Design review of an antibody Fv against an Enterobacter protein tyrosine phosphatase

The antibody covered a patch of loops and adjoining helices on a protein tyrosine phosphatase from Enterobacter. Its heavy chain lay over a polar stretch rich in glutamine and asparagine, while its light chain met tyrosines and aliphatic side chains. All structures and binding effects here were computed, and none was measured.

Target sequence: MFRRILVICTGNICRSPAGERLLRRALPGVVVDSAGTLGITGYPADRMMQAVCEAGGISLDGHLSRPVTPSLMRVYDLLLAMEQSHISHLTALAPEARGKILLFSHWSENVSHKNINDPYGQNRQAFEQVFFQLEQAARAWAQHLRG

Starting design: VH: QVQLQQSGADLVRPGASVKLSCTASGFTLTNYYMHWVKQRPEQGLEWIGRIDPGDGETKYAPKFQDKATLTADTSSNTAYLQLSSLTSEDTAVYYCGRQASYISWGQGTTLTVSS VL: DIVMTQSQKLMSTSVGDRVSITCKASQIIGPYLAWYQQKPGQSPKPLIYLALRRVTGVPDRFTGSGSGTDFTLTINNVQSDDLADYFCLQDKNEPLTFGAGTKLELK

In silico complex, binder last:
Amino acid sequence: MFRRILVICTGNICRSPAGERLLRRALPGVVVDSAGTLGITGYPADRMMQAVCEAGGISLDGHLSRPVTPSLMRVYDLLLAMEQSHISHLTALAPEARGKILLFSHWSENVSHKNINDPYGQNRQAFEQVFFQLEQAARAWAQHLRG
Amino acid sequence: QVQLQQSGADLVRPGASVKLSCTASGFTLTNYYMHWVKQRPEQGLEWIGRIDPGDGETKYAPKFQDKATLTADTSSNTAYLQLSSLTSEDTAVYYCGRQASYISWGQGTTLTVSS
Amino acid sequence: DIVMTQSQKLMSTSVGDRVSITCKASQIIGPYLAWYQQKPGQSPKPLIYLALRRVTGVPDRFTGSGSGTDFTLTINNVQSDDLADYFCLQDKNEPLTFGAGTKLELK
């Protein structure tokens, strides 16, 4: 049974803040937080991701970016990354954690283990596509953990 | 391969208009802002504007609001920069750029405005 | 408009040296800063985006640092192939604005 989940992308400003809040909503009682493989401490979520999330009923208020560290990784039962390259980075950073690192999209119906691409710098349509992928993946986690 | 192929060098007379093209290969324009910038010899880069090919929305730097028109044709995967009422000040190299995580530029088009 | 200032217009260095090129924004831009390399007659080549992230294929001797208003591109172990202009770009707000550039030349 997972009690603490860490969601990881690169910058901790686009995908992982949205994934964090979507998964937190889908899994009441589970602690869900986020960080980035190259996160800079103290920045709010990307403006476009905030707008897309608000339109989808999710607030990113209060989010502050941060880097992932080995000590942070030890605090969580499960680490959910957006891309295979994040898994490789995290594994190199803390090899003992390999067994608890999965893709955020792990239970998504179309193709399990599919990357969720970085929308940073792209237009609203790109961010909406990523939001839909994150929402579907978060729902799939909730369904899997209930059954 | 992701590439932006810009139209060839052009020599035009003052007062004319010109339409520069930027054709994408290896990706489709729909999800990407397309930027245009101007670079004069020994000068920095100036942002002209950008277009969202998904809905046709444009933004321009104030200096270029009445000079430049940005369009995109998703069926030909091509972005366009039209420059009107050309003067010698429009002589420059023009770059188109696809914005993803960073902006990737085409090879540039040299425009020379001379009588 | 956000003004991007590169106070060093020209830097002379030797192969193997470490150089630091600075860029200052007139207001807080957070991580929304990119670095470009441009050689004579060529289009700008992206090196660093989001202040710290190296573009795929860029040698690891190029590193970005800084946040807020003050940013640095560091080139370790300078190679002769690194002779170029280097400029920053902010993409927090439109209009996008560029530093005037720092020309790196070898002694």

Residues were numbered sequentially along each chain, not by an antibody convention. A script chose the swaps, and each trial was made on, and compared with, the best design so far, called the working design.

Trial 1 was heavy-chain T30P+G54R. Thr30 had a backbone hydrogen bond with target Asn123, and Gly54 grazed target Gln125. Predicted affinity decreased sharply, and no reliable pose emerged. Proline may have distorted its loop, or arginine may have been too large for the glycine's place.

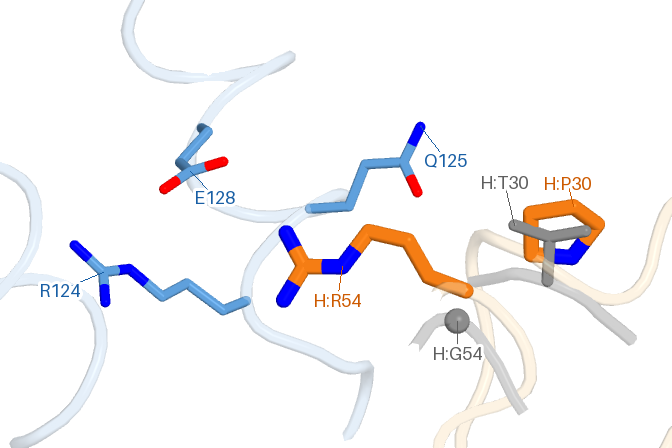
Heavy-chain T30P+G54R near target Arg124, Gln125 and Glu128, with old side chains gray, new ones orange and target residues blue. Each close-up shows one of several predicted models, with close polar atoms joined by dashes; only those that persist from model to model count as bonds in the text.

Trial 2 made light-chain Y32W+K92R. Tyr32 rested against target Ile13 and Tyr120, while Lys92 just reached target Arg47. The variant was inferior by the score. Tryptophan kept both contacts and added target Tyr43, and Arg92 gained a backbone hydrogen bond with target Arg47. Repulsion between these two arginines may have outweighed the gains.

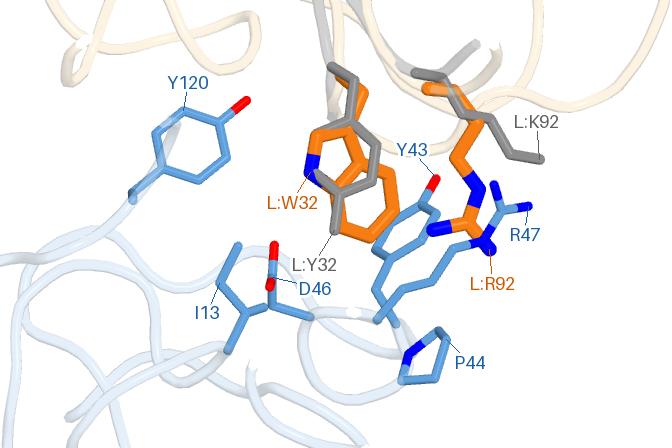
Light-chain Y32W+K92R with target Ile13, Tyr43, Arg47 and Tyr120.

Trial 3 combined heavy-chain Y32L + light-chain G30R. The tyrosine lay against target Gln122, and the glycine brushed target Tyr43. The pair was predicted to diminish binding greatly. The complex could not be modelled with confidence, so no contacts were available to explain the loss.

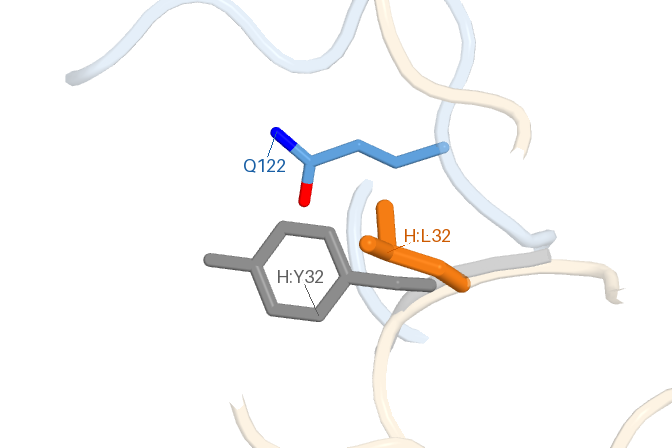
Heavy-chain Y32L beside target Gln122.

In trial 4, heavy-chain D52M + light-chain L52V replaced an aspartate that touched and hydrogen-bonded to target Asn123, and a leucine that met target Ile40. Predicted affinity fell steeply, leaving the pose uncertain. Methionine probably could not replace the aspartate's hydrogen bond, though the shorter valine may also have mattered.

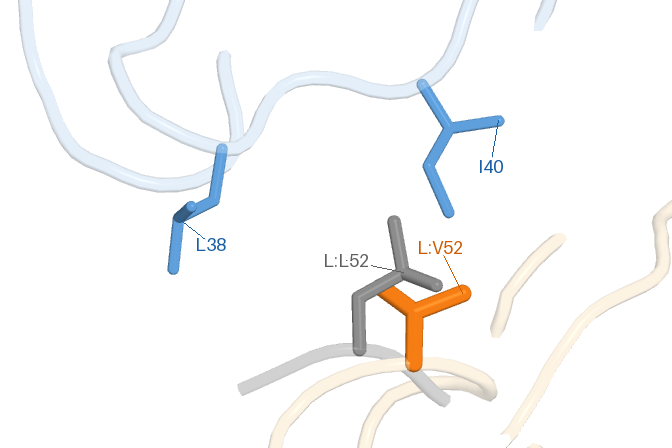
Light-chain L52V near target Leu38 and Ile40.

Trial 5 changed the same partners of target Asn123 and Ile40 with heavy-chain D52Q + light-chain L52I. It was far inferior by the score and gave no dependable pose. Glutamine is polar and isoleucine hydrophobic, so exact shape or charge seemed to matter at one or both sites.

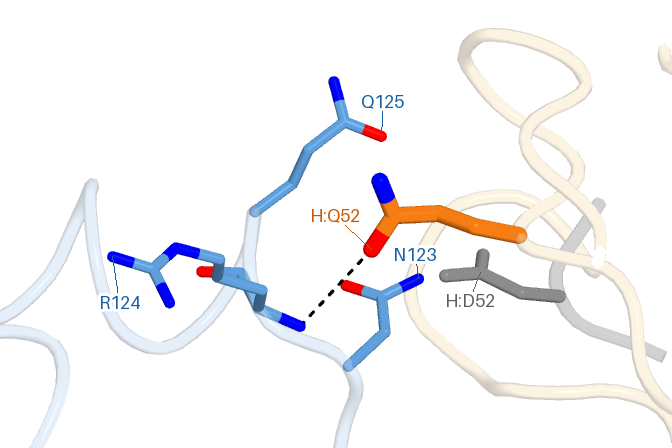
Heavy-chain D52Q with target Asn123, Arg124 and Gln125.

Trial 6 was heavy-chain N31D + light-chain Y32F. Asn31 paired backbones with target Asn123, touched Ala126 and hydrogen-bonded to Gln129, while the tyrosine contacted target Ile13 and Tyr120. A large decrease in predicted affinity followed, without a trustworthy structure. Each swap removed a side-chain hydrogen-bond donor and aspartate added a charge, but the cause remained open.

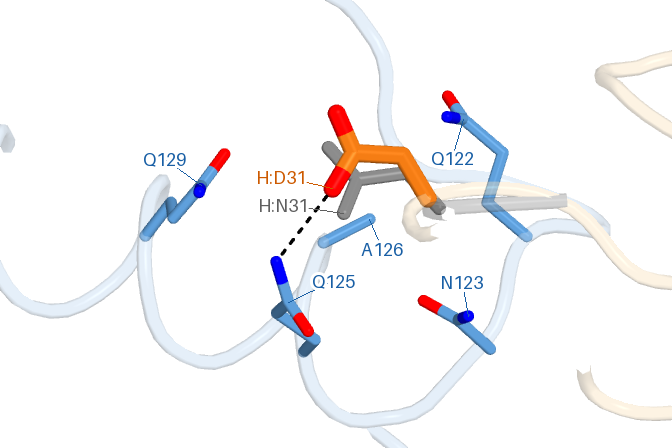
Heavy-chain N31D among target Gln122, Asn123, Gln125, Ala126 and Gln129.

Trial 7 made heavy-chain Y33L+D52S. Tyr33 covered target Gln122 and Asn123, and Asp52 bonded to that same asparagine. These swaps were predicted to diminish binding severely. No convincing pose was found, perhaps because two smaller side chains left target Asn123 poorly supported.

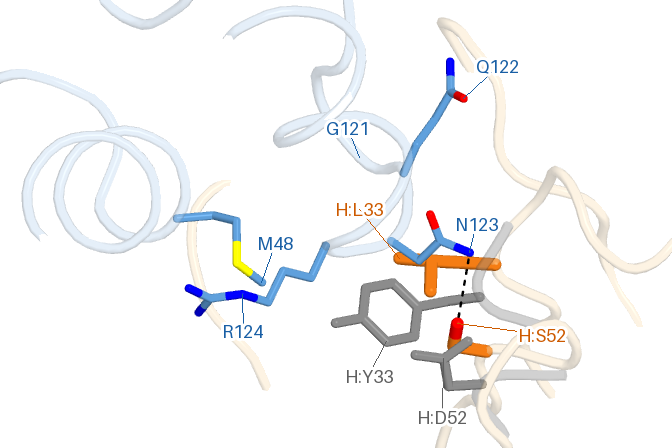
Heavy-chain Y33L+D52S near target Met48, Gln122 and Asn123.

Trial 8 paired heavy-chain Y33Q + light-chain R53V. Tyr33 lay on target Gln122 and Asn123; Arg53 touched target Thr10 and Leu38 and formed a salt bridge with Asp118. Predicted affinity decreased. Valine kept the packing without the bridge, but Gln33 only skimmed target Asn123. Heavy-chain Asn31 lost target Ala126 and Gln129, although light-chain Ser67 gained target Ile40. A loosened heavy-chain grip was a plausible cause.

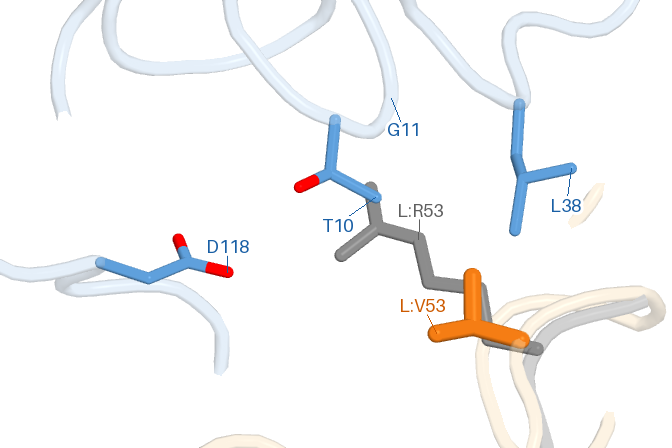
Light-chain R53V with target Thr10, Gly11, Leu38 and Asp118.

Trial 9 introduced heavy-chain Y33W+A100V. Tyr33 sat against target Gln122 and Asn123, and Ala100 lightly touched target Tyr120, Gly121 and Gln122. The result was much inferior by the score, with no settled binding mode. Both replacements were larger and may have crowded this target loop.

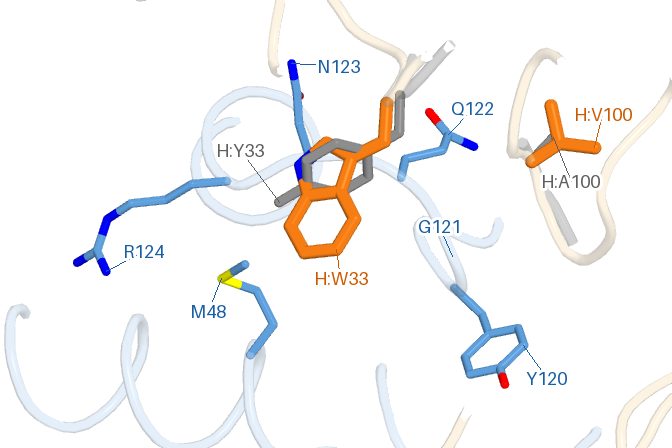
Heavy-chain Y33W+A100V along target Tyr120, Gly121, Gln122 and Asn123.

Trial 10 was light-chain G30Y+Y32F. Gly30 grazed target Tyr43, and Tyr32 met target Ile13 and Tyr120. Predicted affinity was essentially unchanged. Tyr30 hardly engaged target Tyr43, and Phe32 kept only target Tyr120. Light-chain Pro31 took over from Leu52 against target Ile40, and light-chain Arg53 lost its salt bridge. Phenylalanine's tolerance here cast suspicion on heavy-chain N31D in trial 6, without isolating it.

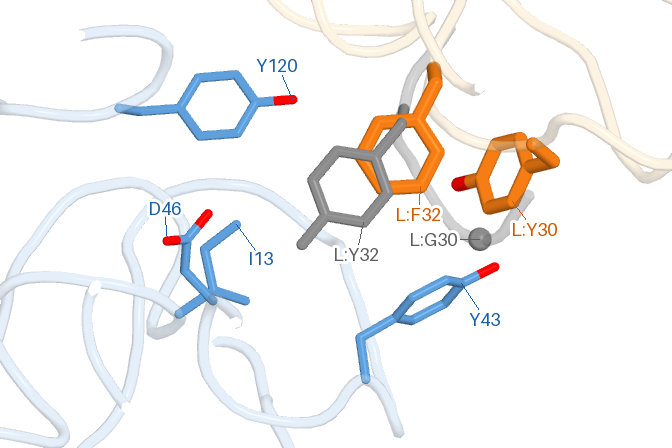
Light-chain G30Y+Y32F near target Ile13, Tyr43, Asp46 and Tyr120.

In trial 11, heavy-chain Y33R + light-chain P31Q replaced the ring over target Gln122 and Asn123 and a proline against target Tyr43. Predicted affinity dropped heavily, and the antibody could not be placed reliably. Trading two rings for flexible side chains may have cost shape fit.

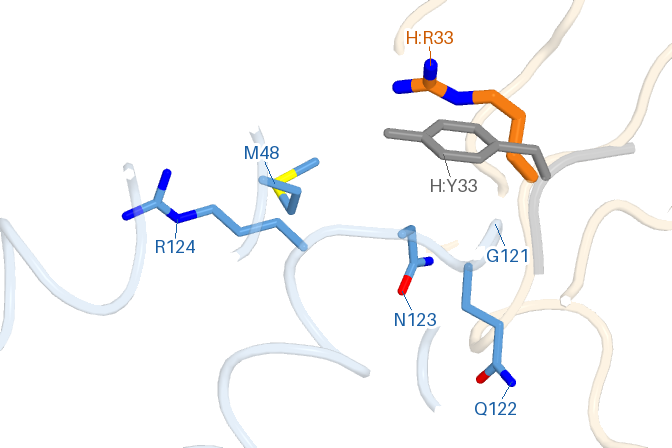
Heavy-chain Y33R, laid onto the earlier design's pose, near target Met48, Gln122, Asn123 and Arg124.

Trial 12 combined heavy-chain Y33T + light-chain L50M. Tyr33 contacted target Gln122 and Asn123, and Leu50 leaned on target Tyr120. By the score it was far inferior, and its pose was unresolved. Threonine probably could not match the tyrosine's fit, though methionine's share was unknown.

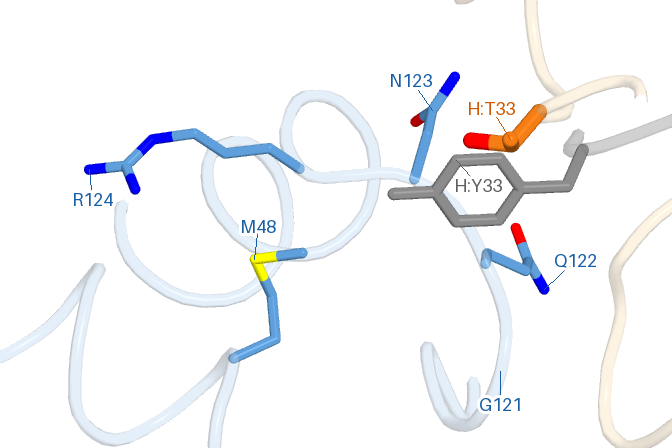
Heavy-chain Y33T with target Met48, Gln122 and Asn123.

Trial 13 made heavy-chain T30D + light-chain Y32H. Thr30 had its backbone bond with target Asn123, and the tyrosine touched target Ile13 and Tyr120. The pair was predicted to boost binding and entered the working design. Asp30 kept the backbone bond, and both it and heavy-chain Asn31 gained hydrogen bonds to target Gln125. His32 lay against target Tyr120 and hydrogen-bonded to it. These polar contacts apparently outweighed light-chain Arg53 losing target Thr10 and the bridge to Asp118.

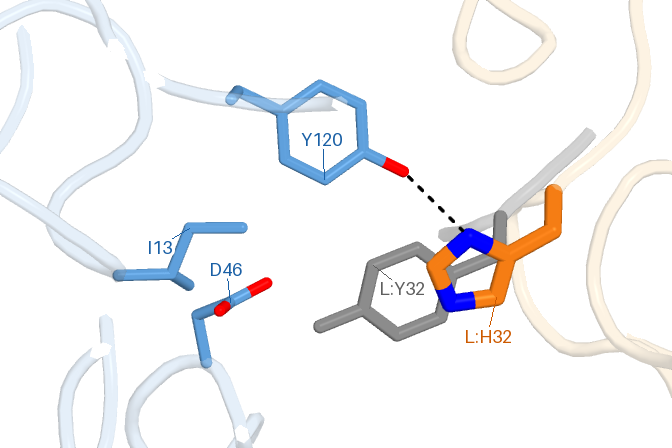
Light-chain Y32H with target Ile13, Asp46 and Tyr120.

Trial 14 was heavy-chain D30E + light-chain L52E. Asp30 bonded to target Asn123 and Gln125, and Leu52 rested on target Ile40. Predicted affinity decreased. Glu30 kept the bonds and added packing against target Gln125, but Glu52 found no stable contact, and light-chain Arg53 lost target Leu38. Placing a charge beside this hydrophobic patch was the likelier cost.

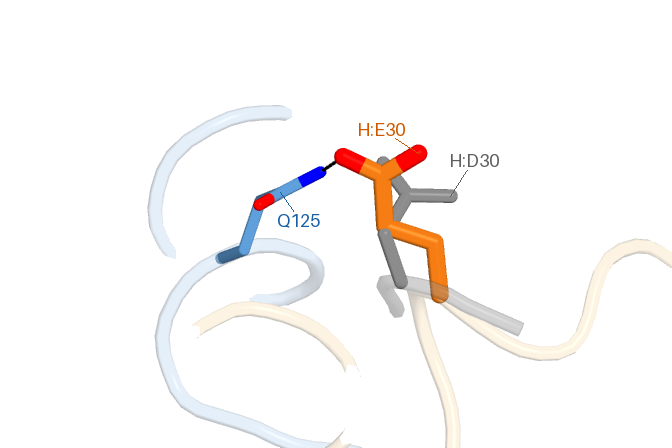
Heavy-chain D30E beside target Gln125.

Trial 15 paired heavy-chain D30G + light-chain R53Y. Asp30 held target Asn123 and Gln125, while Arg53 touched target Leu38. The score stayed about level, and the working design was retained. Gly30 made backbone hydrogen bonds with both partners, and Tyr53 lay against target Leu38 and bonded to its backbone. Losses elsewhere may have offset this: heavy-chain Gln99 left target Gly121, light-chain Pro31 left target Tyr43, and light-chain His32 lost its hydrogen bond.

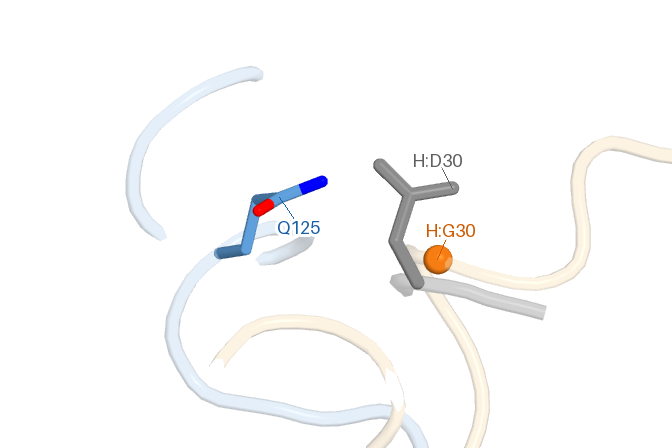
Heavy-chain D30G beside target Gln125.

Trial 16 introduced heavy-chain G54N+Q99H. Gly54 brushed target Asn123 and Gln125, and Gln99 sat against target Gly121. Superior by the score, this variant became the working design. Asn54 hydrogen-bonded to target Gln125, while His99 kept the glycine contact. Light-chain Arg53 regained target Thr10 and the Asp118 bridge, and light-chain Ser67 bonded to target Tyr43. The extra partner for target Gln125 plausibly helped, though neither swap was tested alone.

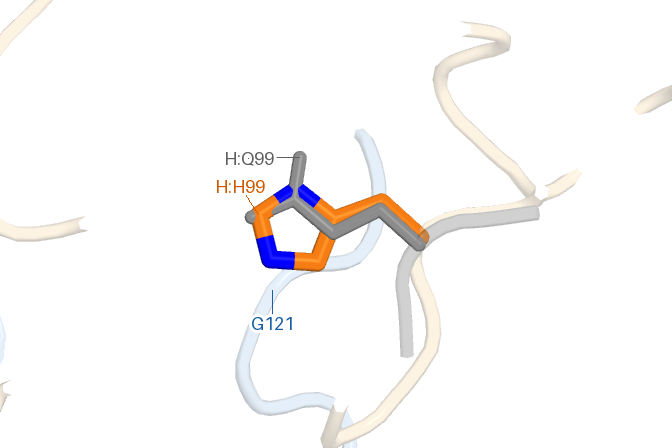
Heavy-chain Q99H beside target Gly121.

Trial 17 combined heavy-chain S101K + light-chain R53V. Ser101 paired backbones with target Tyr120. Arg53 touched target Thr10 and Leu38, bridged to Asp118 and sat near the like-charged target Arg15. Predicted affinity increased, and both swaps were kept. Lys101 preserved the backbone bond and reached target Asp118, while Val53 retained the packing. Heavy-chain Asn31 and Ala100 gained contacts with target Gln122, and light-chain Ser67 lost its bond to target Tyr43. Moving the positive charge may have eased repulsion while keeping a partner near target Asp118. The result also suggested that heavy-chain Y33Q had been the liability in trial 8.

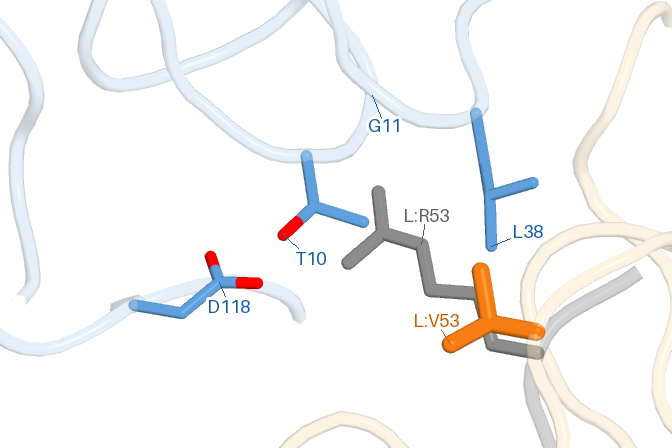
Light-chain R53V near target Thr10, Gly11, Leu38 and Asp118.

The best design came from trial 17 and carried heavy-chain T30D+G54N+Q99H+S101K and light-chain Y32H+R53V. It was far superior to the start by the score, and its interface was predicted with confidence.

Final design: VH: QVQLQQSGADLVRPGASVKLSCTASGFTLDNYYMHWVKQRPEQGLEWIGRIDPNDGETKYAPKFQDKATLTADTSSNTAYLQLSSLTSEDTAVYYCGRHAKYISWGQGTTLTVSS VL: DIVMTQSQKLMSTSVGDRVSITCKASQIIGPHLAWYQQKPGQSPKPLIYLALVRVTGVPDRFTGSGSGTDFTLTINNVQSDDLADYFCLQDKNEPLTFGAGTKLELK

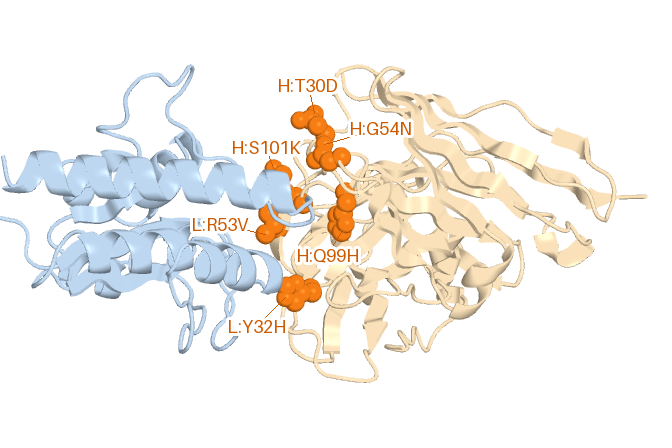
The whole final complex, with the target pale blue, the binder pale orange and side chains that differ from the start as orange spheres.

Because swaps always came in pairs, preferences at single positions remained inferences. Overall, the predictions favored a close polar fit along the target from Asp118 to Gln129. Heavy-chain Asp30, Asn31 and Asn54 supplied hydrogen bonds around target Gln125, although position 30 seemed able to work through backbone bonds alone. Heavy-chain Tyr32, Tyr33 and Asp52 held target Gln122 and Asn123 with aromatic rings and a short acid, while heavy-chain His99 met target Gly121 and Lys101 lay against target Asp118.

On the light chain, the predictions favored a small hydrogen-bonding ring at position 32, joining Leu50 and Asp91 around target Tyr120. They also favored nonpolar light-chain Pro31, Leu52 and Val53 over target Thr10, Leu38, Ile40 and Tyr43, and did not require the original salt bridge. They argued against replacing heavy-chain residues 31, 32, 33 or 52, since every variant that did so was inferior. Less certainly, they disfavored heavy-chain proline at 30 or arginine at 54, an acid at light-chain 52, and arginines close to target Arg15 or Arg47.